The target is an acyl carrier protein from Actinomycetes, a member of a family of small proteins that hold growing acyl chains during biosynthesis. The site considered here is made of helical stretches and the loops beside them, and it mixes hydrophobic residues with serines and acidic side chains.

The target sequence is: MSDVLTRLAQIISEVVGPDFLLDVEITRETTFSDDLGLESIEFVALADKLRAHYDVDLVGFLADMDIDEIMAMSVGRLADHIEMAAARG

The binder is a nanobody, and it starts as: QVQLQESGGGLVQAGGSLRLSCAASGSISGFNSVGWYRQAPGKLRELVAAILKNGGTRYADSVKGRFTISRDNAKNTVYLQMNSLKAEDTAVYYCNAHVDLGWFDADYWGQGTQVTVSS

In silico complex, binder last:
């Protein structure tokens, strides 16, 4: 499990609330739609935190994805994007 | 991103028929709805017909009994069969696909195809 995945899981916990995660383990395969069930306001909060921590434009990332990829998006897929963005500096 | 491409529009006499097609660049089975809107000059865009994810259909009152929406998921295509066409059906017809995941909500639109019904 990468350092980015671990930090991303912590950020998600802050957004959804730690009580939610008592029943849910965040892994690379955890999906935003089916497993986390994020709503738009929680997603905006996540995007804000990712911009603050990693200087990542989550909205721009989604704009380049095919709709099938967005429907199936996982925490791991987002973690990979963050790692690639950090590598570019 | 999904791209929608309409075809089948044209000029037809009142009482005639047309079949519109909307080819999608990807799978349409996952969308919350797919369907057709139309816009006549000087009017707002209005819903004509839609297929919901569960297979249910909806029609504008003005087209019920005359228009039939269908889809072919294997071909990623939505169809609008328009029978008994009237002058008031003259409009640009737009294909629409709507997705709502809770955290992500979007509408995708085609470029439109002109339908002109002459008397």
């Amino acid at each position: 499990m990468s350092d980015v995945l671990t930090r991303l899981a912590q950020i998600i916990s802050e957004v959804v609330g730690p009580d939610f995660l008592l029943d849910v383990e965040i892994t690379r395969e955890t999906t935003f739609s089916d497993d986390l069930g994020l709503e738009s306001i929680e997603f905006v909060a996540l995007a804000d935190k990712l911009r603050a921590h990693y200087d990542v434009d989550l909205v721009g990332f989604l704009a380049d994805m095919d709709i099938d990829e967005i429907m199936a998006m996982s925490v791991g897929r987002l973690a990979d994007h963050i790692e690639m963005a950090a590598a570019r500096g | 991103q999904v791209q929608l491409q309409e075809s089948g529009g044209g000029l037809v006499q009142a009482g005639g028929s047309l079949r519109l097609s909307c080819a999608a660049s990807g799978s349409i089975s996952g969308f919350n709805s797919v369907g057709w809107y139309r816009q006549a000059p000087g009017k707002l865009r209005e819903l004509v017909a839609a297929i919901l994810k569960n297979g249910g259909t909806r029609y504008a009152d003005s087209v019920k009994g005359r228009f039939t929406i269908s889809r072919d998921n294997a071909k990623n295509t939505v169809y609008l069969q328009m029978n008994s066409l009237k002058a008031e059906d003259t409009a640009v017809y737009y294909c629409n696909a709507h997705v709502d995941l809770g955290w992500f909500d979007a509408d995708y639109w085609g470029q439109g195809t002109q339908v002109t019904v002459s008397s």

Residues are numbered sequentially along each chain, not by an antibody numbering scheme. All structures and binding effects described here come from computation, and none has been measured. Each design is made from the best one so far, called the parent, and is judged against it. The starting nanobody is the first parent, and the modelling cannot place it on the target with any confidence.

The first design combines Asn54Asp in CDR2 with Asp105Ser in CDR3. Here the pair raises predicted binding. The nanobody now settles into a definable position, yet neither Asp54 nor Ser105 keeps a consistent contact with the target, so the contacts do not explain the gain. Taking a negative charge out of CDR3 might ease its approach to an acidic surface, but the mutations arrive together and neither can be credited alone. Both are carried forward in the new parent.

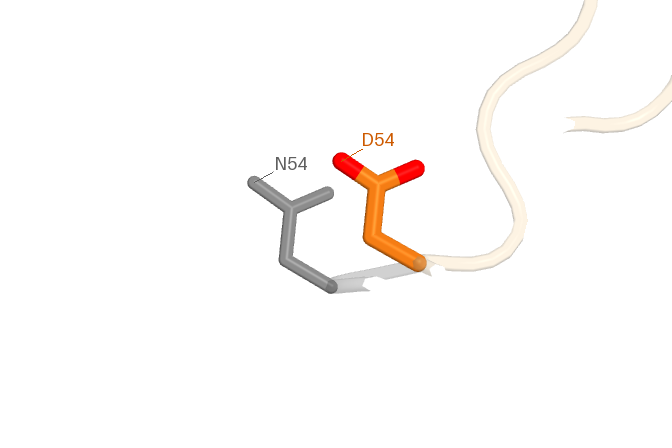
Close-up of Asn54Asp, with no target residue near enough to draw; in the close-ups the old side chain is gray, the new one orange and target residues blue. The close-ups each come from a single predicted structure, whose polar contacts are dashed; the discussion ignores those that don't recur across predictions.

If the binder is given Ser27Gly in CDR1 and Gly102Pro in CDR3, it is expected to bind the target far worse. In the parent, Ser27 only grazes the target's Ile67 and Asp68, while the backbone of Gly102 forms a hydrogen bond with the backbone of the target's Ser40. With both mutations, the binder has no reliable placement. Proline restricts backbone geometry and lacks an amide hydrogen, so it could disrupt a loop that lies this close to the target. Glycine at 27 could also loosen CDR1, and this design cannot separate the two effects. The parent is kept.

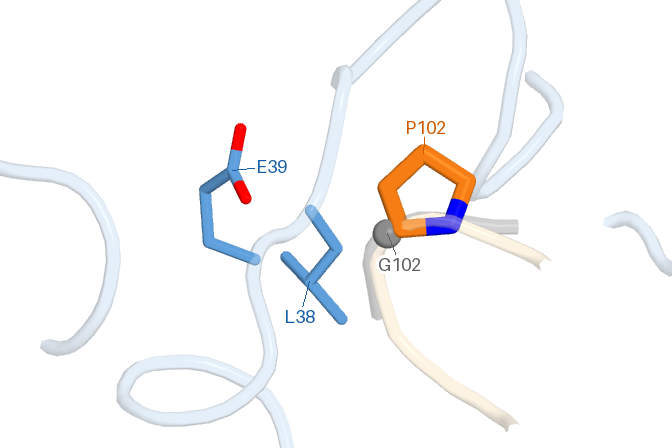
Close-up of Gly102Pro, with the target's Leu38 and Glu39.

The Phe31Tyr change in CDR1 seems to do almost nothing to predicted binding. Both rings rest against the target's Ile67, as one might expect when the only addition is a hydroxyl. The contacts of CDR3 do shift. The binder's Trp103 gains packing against Ser33, and its Phe104 against Phe43 and Ala63. Meanwhile Leu101 leaves the target's Ile70, and the backbone hydrogen bonds from Gly102 to Ser40 and from Trp103 to Leu38 disappear. These gains and losses may roughly cancel, and the mutation is not adopted here.

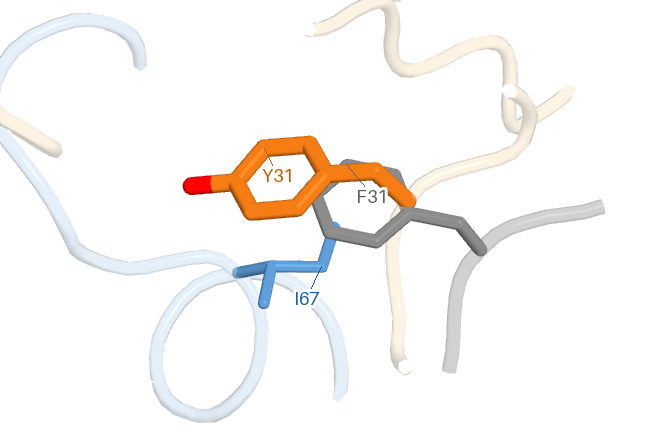
Close-up of Phe31Tyr, with the target's Ile67.

Gly30Phe, also in CDR1, is predicted to enhance affinity greatly compared with the parent. Glycine, having no side chain, makes only glancing contact with the target's Met71. Phenylalanine lays a ring across Ile67, Asp68 and Met71, probably covering hydrophobic surface that had been left exposed. Other contacts appear with it: the binder's Val2 meets the target's Asp66, Ser25 hydrogen-bonds to that same aspartate, and Ser27 forms a hydrogen bond involving backbone with Asp68. Leu101 gives up its contact with Ile70. The ring seems to seat this whole side of the nanobody, showing how one mutation can act beyond its own contacts. This design becomes the parent.

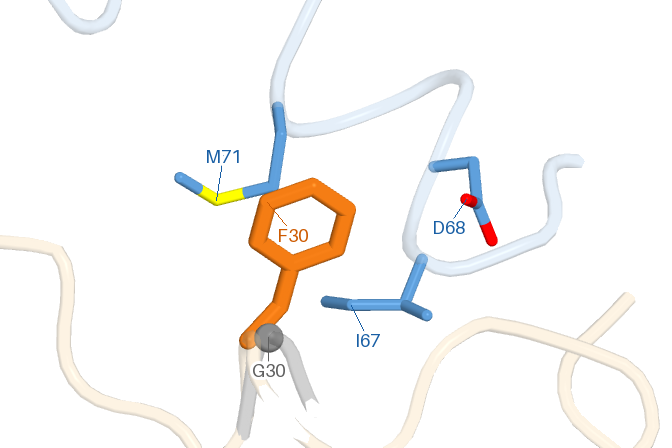
Close-up of Gly30Phe, with the target's Ile67, Asp68 and Met71.

The next design carries Leu101Val in CDR3. Here the mutation sharply lowers predicted binding. Leu101 lies against the target's Met71, and with valine the model no longer finds a dependable arrangement of the two proteins. Valine is hydrophobic too, but it is shorter and branches right next to the backbone. It may fail to reach the methionine, or it may alter the shape of the loop. Leucine stays.

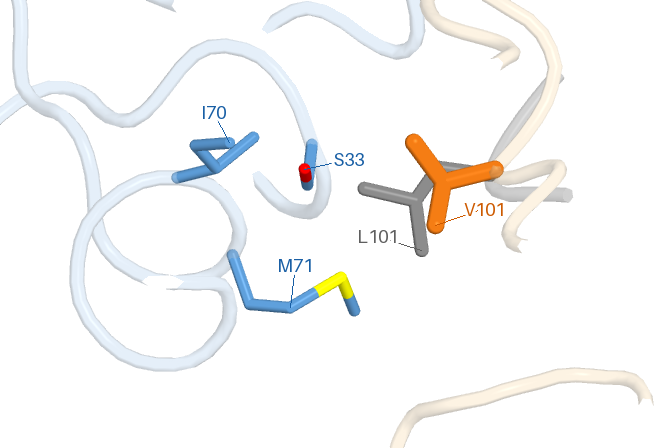
Close-up of Leu101Val, with the target's Ser33, Ile70 and Met71.

If the binder is given Tyr108Glu, near the end of CDR3, it will likely bind much more weakly, according to the prediction. Tyr108 merely brushes the target's Ile70, yet the glutamate variant cannot be positioned with confidence. So light a contact hardly accounts for so large a loss. The tyrosine may support the conformation of CDR3, or an added negative charge may be unwelcome near this acidic target. The parent is unchanged.

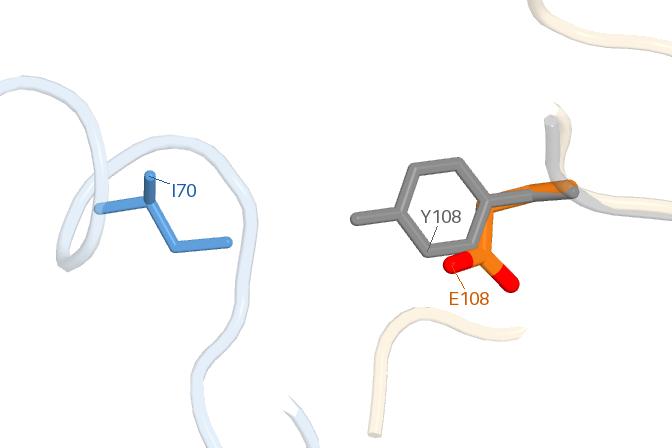
Close-up of Tyr108Glu laid onto the parent's pose, with the target's Ile70.

The Phe30Tyr change seems to leave modelled binding where it was. Tyrosine covers the same target residues as phenylalanine, namely Ile67, Asp68 and Met71, and its hydroxyl picks up no hydrogen bond to the target. This suggests that the shared ring does the work, while the hydroxyl is simply tolerated. Phe30 is retained.

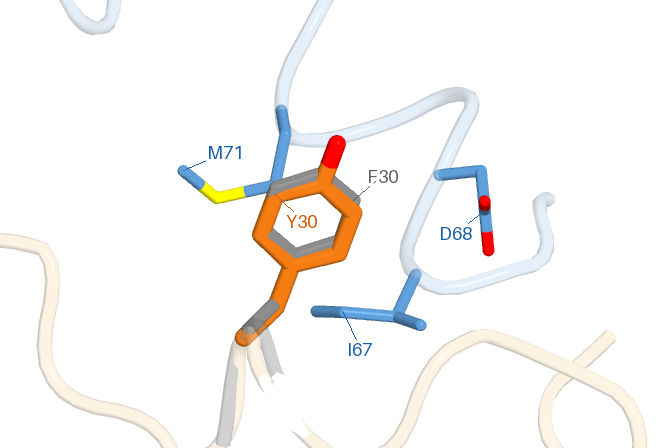
Close-up of Phe30Tyr, with the target's Ile67, Asp68 and Met71.

Phe31Met, compared with the parent, is predicted to reduce affinity severely. The binder's Phe31 sits against the target's Ile67, and once methionine takes its place the complex becomes uncertain. Methionine keeps the hydrophobic character but trades a flat, rigid ring for a flexible chain. Position 31 therefore appears to need the shape of an aromatic residue, whether to meet Ile67 or to hold CDR1 in place. The mutation is dropped.

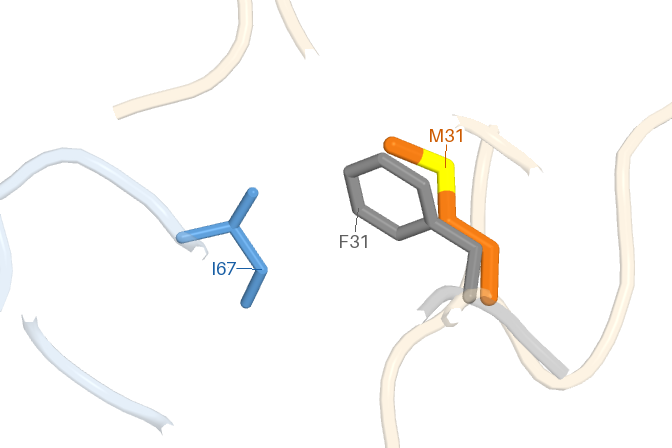
Close-up of Phe31Met, with the target's Ile67.

Phe31Tyr now returns, this time in a parent that has Phe30. Here it raises predicted binding. The ring still lies against the target's Ile67, and the only change in contacts is that the binder's Val2 no longer meets that isoleucine, which offers no clear reason for the gain. The same mutation was neutral beside Gly30, so its value may depend on how the neighbouring ring seats CDR1. A mutation that does nothing in one background can be worth testing in another. Tyr31 is carried forward in the new parent.

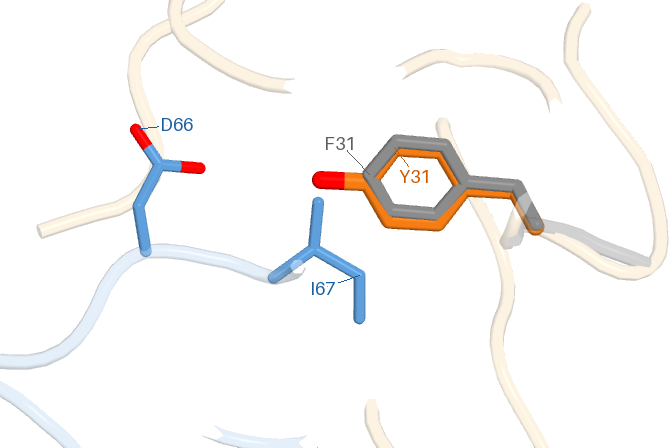
Close-up of Phe31Tyr, with the target's Asp66 and Ile67.

If the binder is given Phe104Leu in CDR3, it is expected to bind far less well. Phe104 nestles against the target's Leu62 and Ile70, whereas the leucine variant has no trustworthy binding position. Leucine would seem a natural partner for these aliphatic residues, but it is smaller than phenylalanine and is not flat. It probably cannot fill the same space between them. Phenylalanine stays.

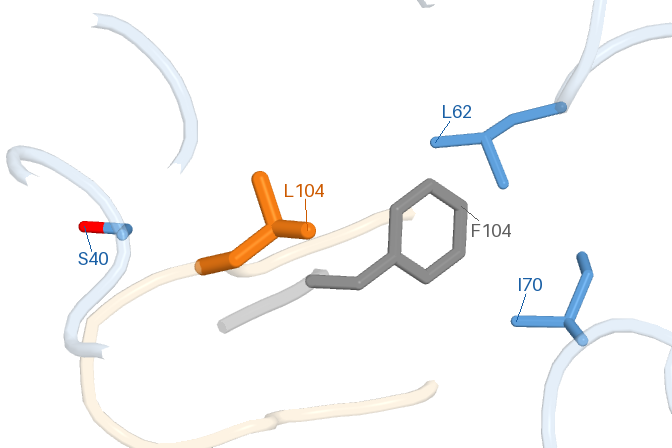
Close-up of Phe104Leu laid onto the parent's pose, with the target's Ser40, Leu62 and Ile70.

The Gly56Arg change in CDR2 seems to make no real difference to computed binding. Neither glycine nor arginine makes a lasting contact with the target. A positive charge might look attractive against an acidic protein, but this one apparently sits too far from the interface to find a partner. The parent keeps Gly56.

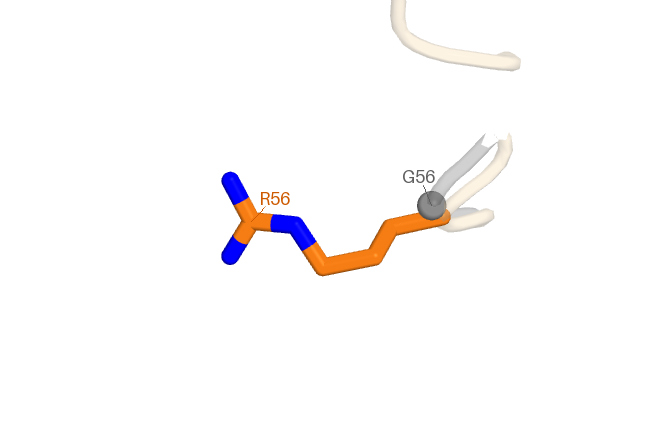
Close-up of Gly56Arg, with no target residue near enough to draw.

Phe30Tyr, tested again now that Tyr31 is its neighbour, is predicted to preserve affinity relative to the parent. Once more, either ring spans the target's Ile67, Asp68 and Met71. The agreement across two backgrounds strengthens the inference that phenylalanine and tyrosine are about equally suitable at position 30. With nothing gained, Phe30 remains.

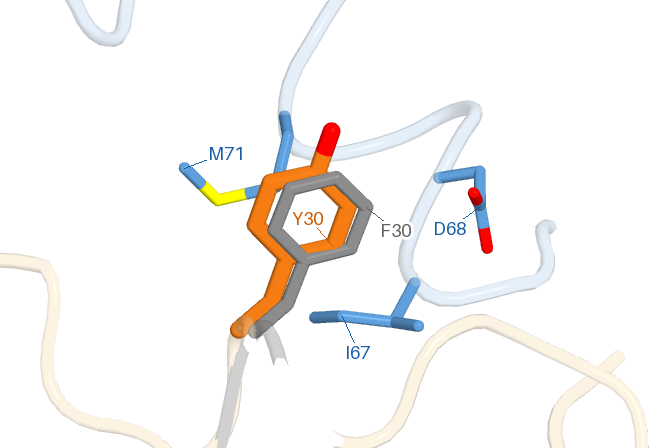
Close-up of Phe30Tyr, with the target's Ile67, Asp68 and Met71.

Another design pairs Gly56Arg with Phe104Leu. Here the combination lowers predicted binding steeply. In the parent, Gly56 has no stable partner on the target and Phe104 contacts Leu62 and Ile70; the double mutant cannot be placed reliably at all. Because each mutation has been tried alone on this parent, the result can be interpreted. Arginine was neutral and leucine was very costly, so the loss most likely comes from position 104, with the arginine unable to compensate. Neither is kept.

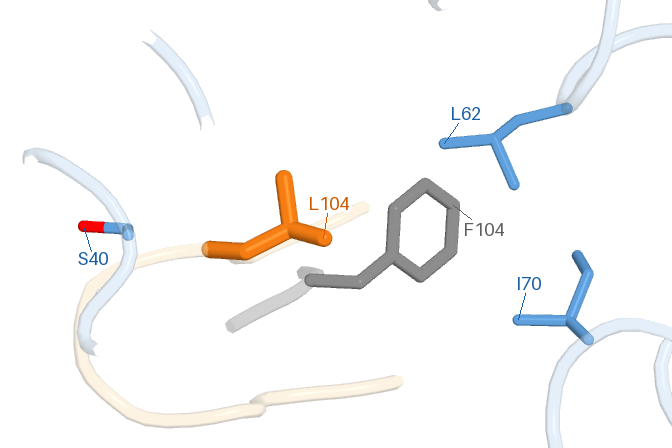
Close-up of Phe104Leu laid onto the parent's pose, with the target's Ser40, Leu62 and Ile70.

If the binder is given Phe104Glu, the prediction is that it will bind the target much worse. The ring that met the target's Leu62 and Ile70 is gone, and no convincing complex emerges. A carboxylate in this hydrophobic spot would have to shed water with little in return. Since uncharged leucine also fares badly, however, charge need not be the main cause, and the simplest reading of both results is that the ring itself matters. The parent stands.

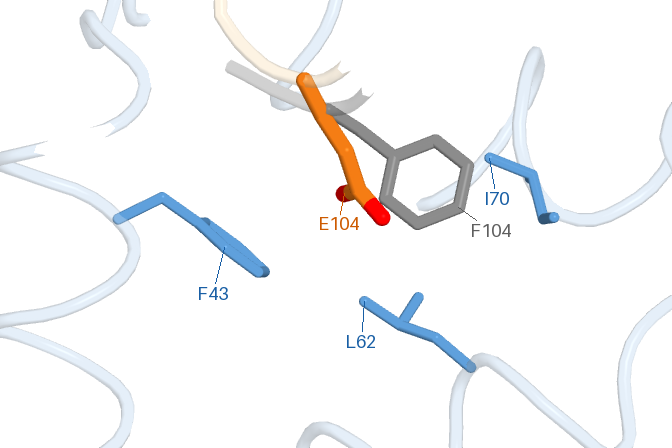
Close-up of Phe104Glu laid onto the parent's pose, with the target's Phe43, Leu62 and Ile70.

The Trp103Ala change in CDR3 seems to hurt predicted binding badly. Trp103 has the most extensive contacts of any binder residue, fitting among the target's Phe32, Ser33, Leu38, Phe43, Leu62, Ile70 and Met73. It also hydrogen-bonds to Ser33, and its backbone pairs with that of Leu38. With alanine, the model loses any firm placement of the binder. A methyl group would leave this largely hydrophobic pocket nearly empty, so the tryptophan is probably the main anchor. It is retained.

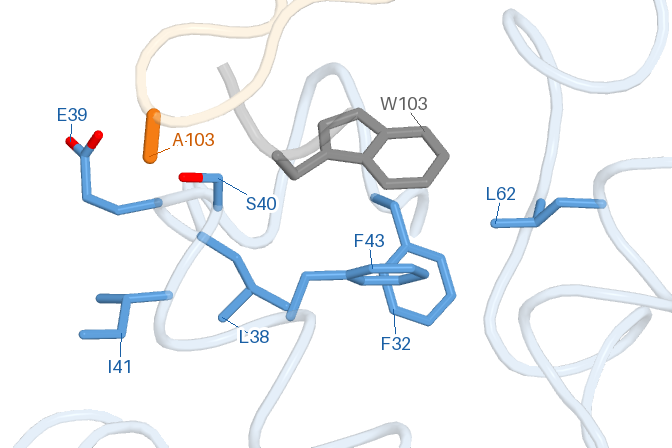
Close-up of Trp103Ala laid onto the parent's pose, with target residues including Phe32, Leu38, Phe43 and Leu62.

Tyr31Glu, compared with the parent, is predicted to reduce affinity by a wide margin. Tyr31 leans on the target's Ile67, and the glutamate variant has no well-defined position on the target. Glutamate removes the ring and would bring a negative charge near the target's Asp66. Repulsion may contribute, but methionine also did poorly at this position, so loss of the ring is the explanation that fits both. Tyrosine stays.

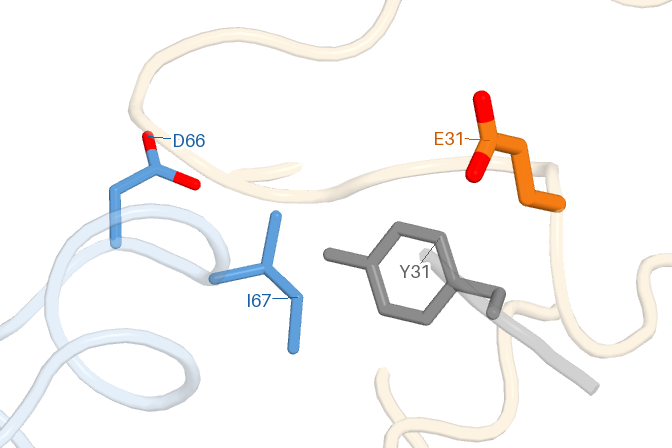
Close-up of Tyr31Glu laid onto the parent's pose, with the target's Asp66 and Ile67.

The best design overall carries Gly30Phe, Phe31Tyr, Asn54Asp and Asp105Ser. It is predicted to bind far better than the starting nanobody, although its modelled interface is only moderately certain.

Its sequence is: QVQLQESGGGLVQAGGSLRLSCAASGSISFYNSVGWYRQAPGKLRELVAAILKDGGTRYADSVKGRFTISRDNAKNTVYLQMNSLKAEDTAVYYCNAHVDLGWFSADYWGQGTQVTVSS

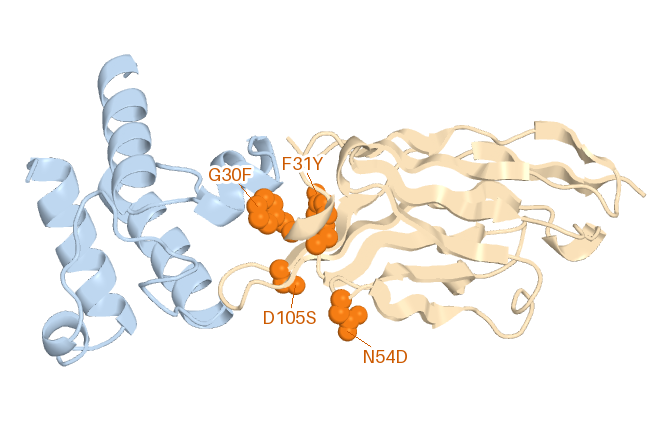
The whole final complex, with the target in pale blue, the binder in pale orange and the side chains that differ from the start as orange spheres.

For this target, the predictions favor a binder that covers two adjoining hydrophobic areas with aromatic rings. In CDR3, they favor tryptophan at 103 for the pocket lined by the target's Phe32, Leu38, Phe43, Leu62, Ile70 and Met73, phenylalanine at 104 against Leu62 and Ile70, and leucine at 101 to reach Met71. In CDR1, they favor phenylalanine or tyrosine at 30, over the target's Ile67, Asp68 and Met71, and a ring at 31 against Ile67, preferably tyrosine once Phe30 is present. The binder's Val99 also meets Ile67, though it was never varied.

Polar contacts border this core in the model. The binder's Ser25 and Ser27 hydrogen-bond to the target's Asp66 and Asp68 respectively, its Gln1 backbone pairs with those of Asp64 and Met65, and its Gly102 and Trp103 backbones pair with those of Ser40 and Leu38. The predictions favor keeping Ser27 and Gly102, which were changed only together, and likewise the Asp54 and Ser105 pair, while arginine at 56 offers nothing. They weigh against shrinking the side chains at 101, 103 or 104, against exchanging the rings at 31 or 104 for non-aromatic residues, even hydrophobic ones, and against glutamate at 31, 104 or 108.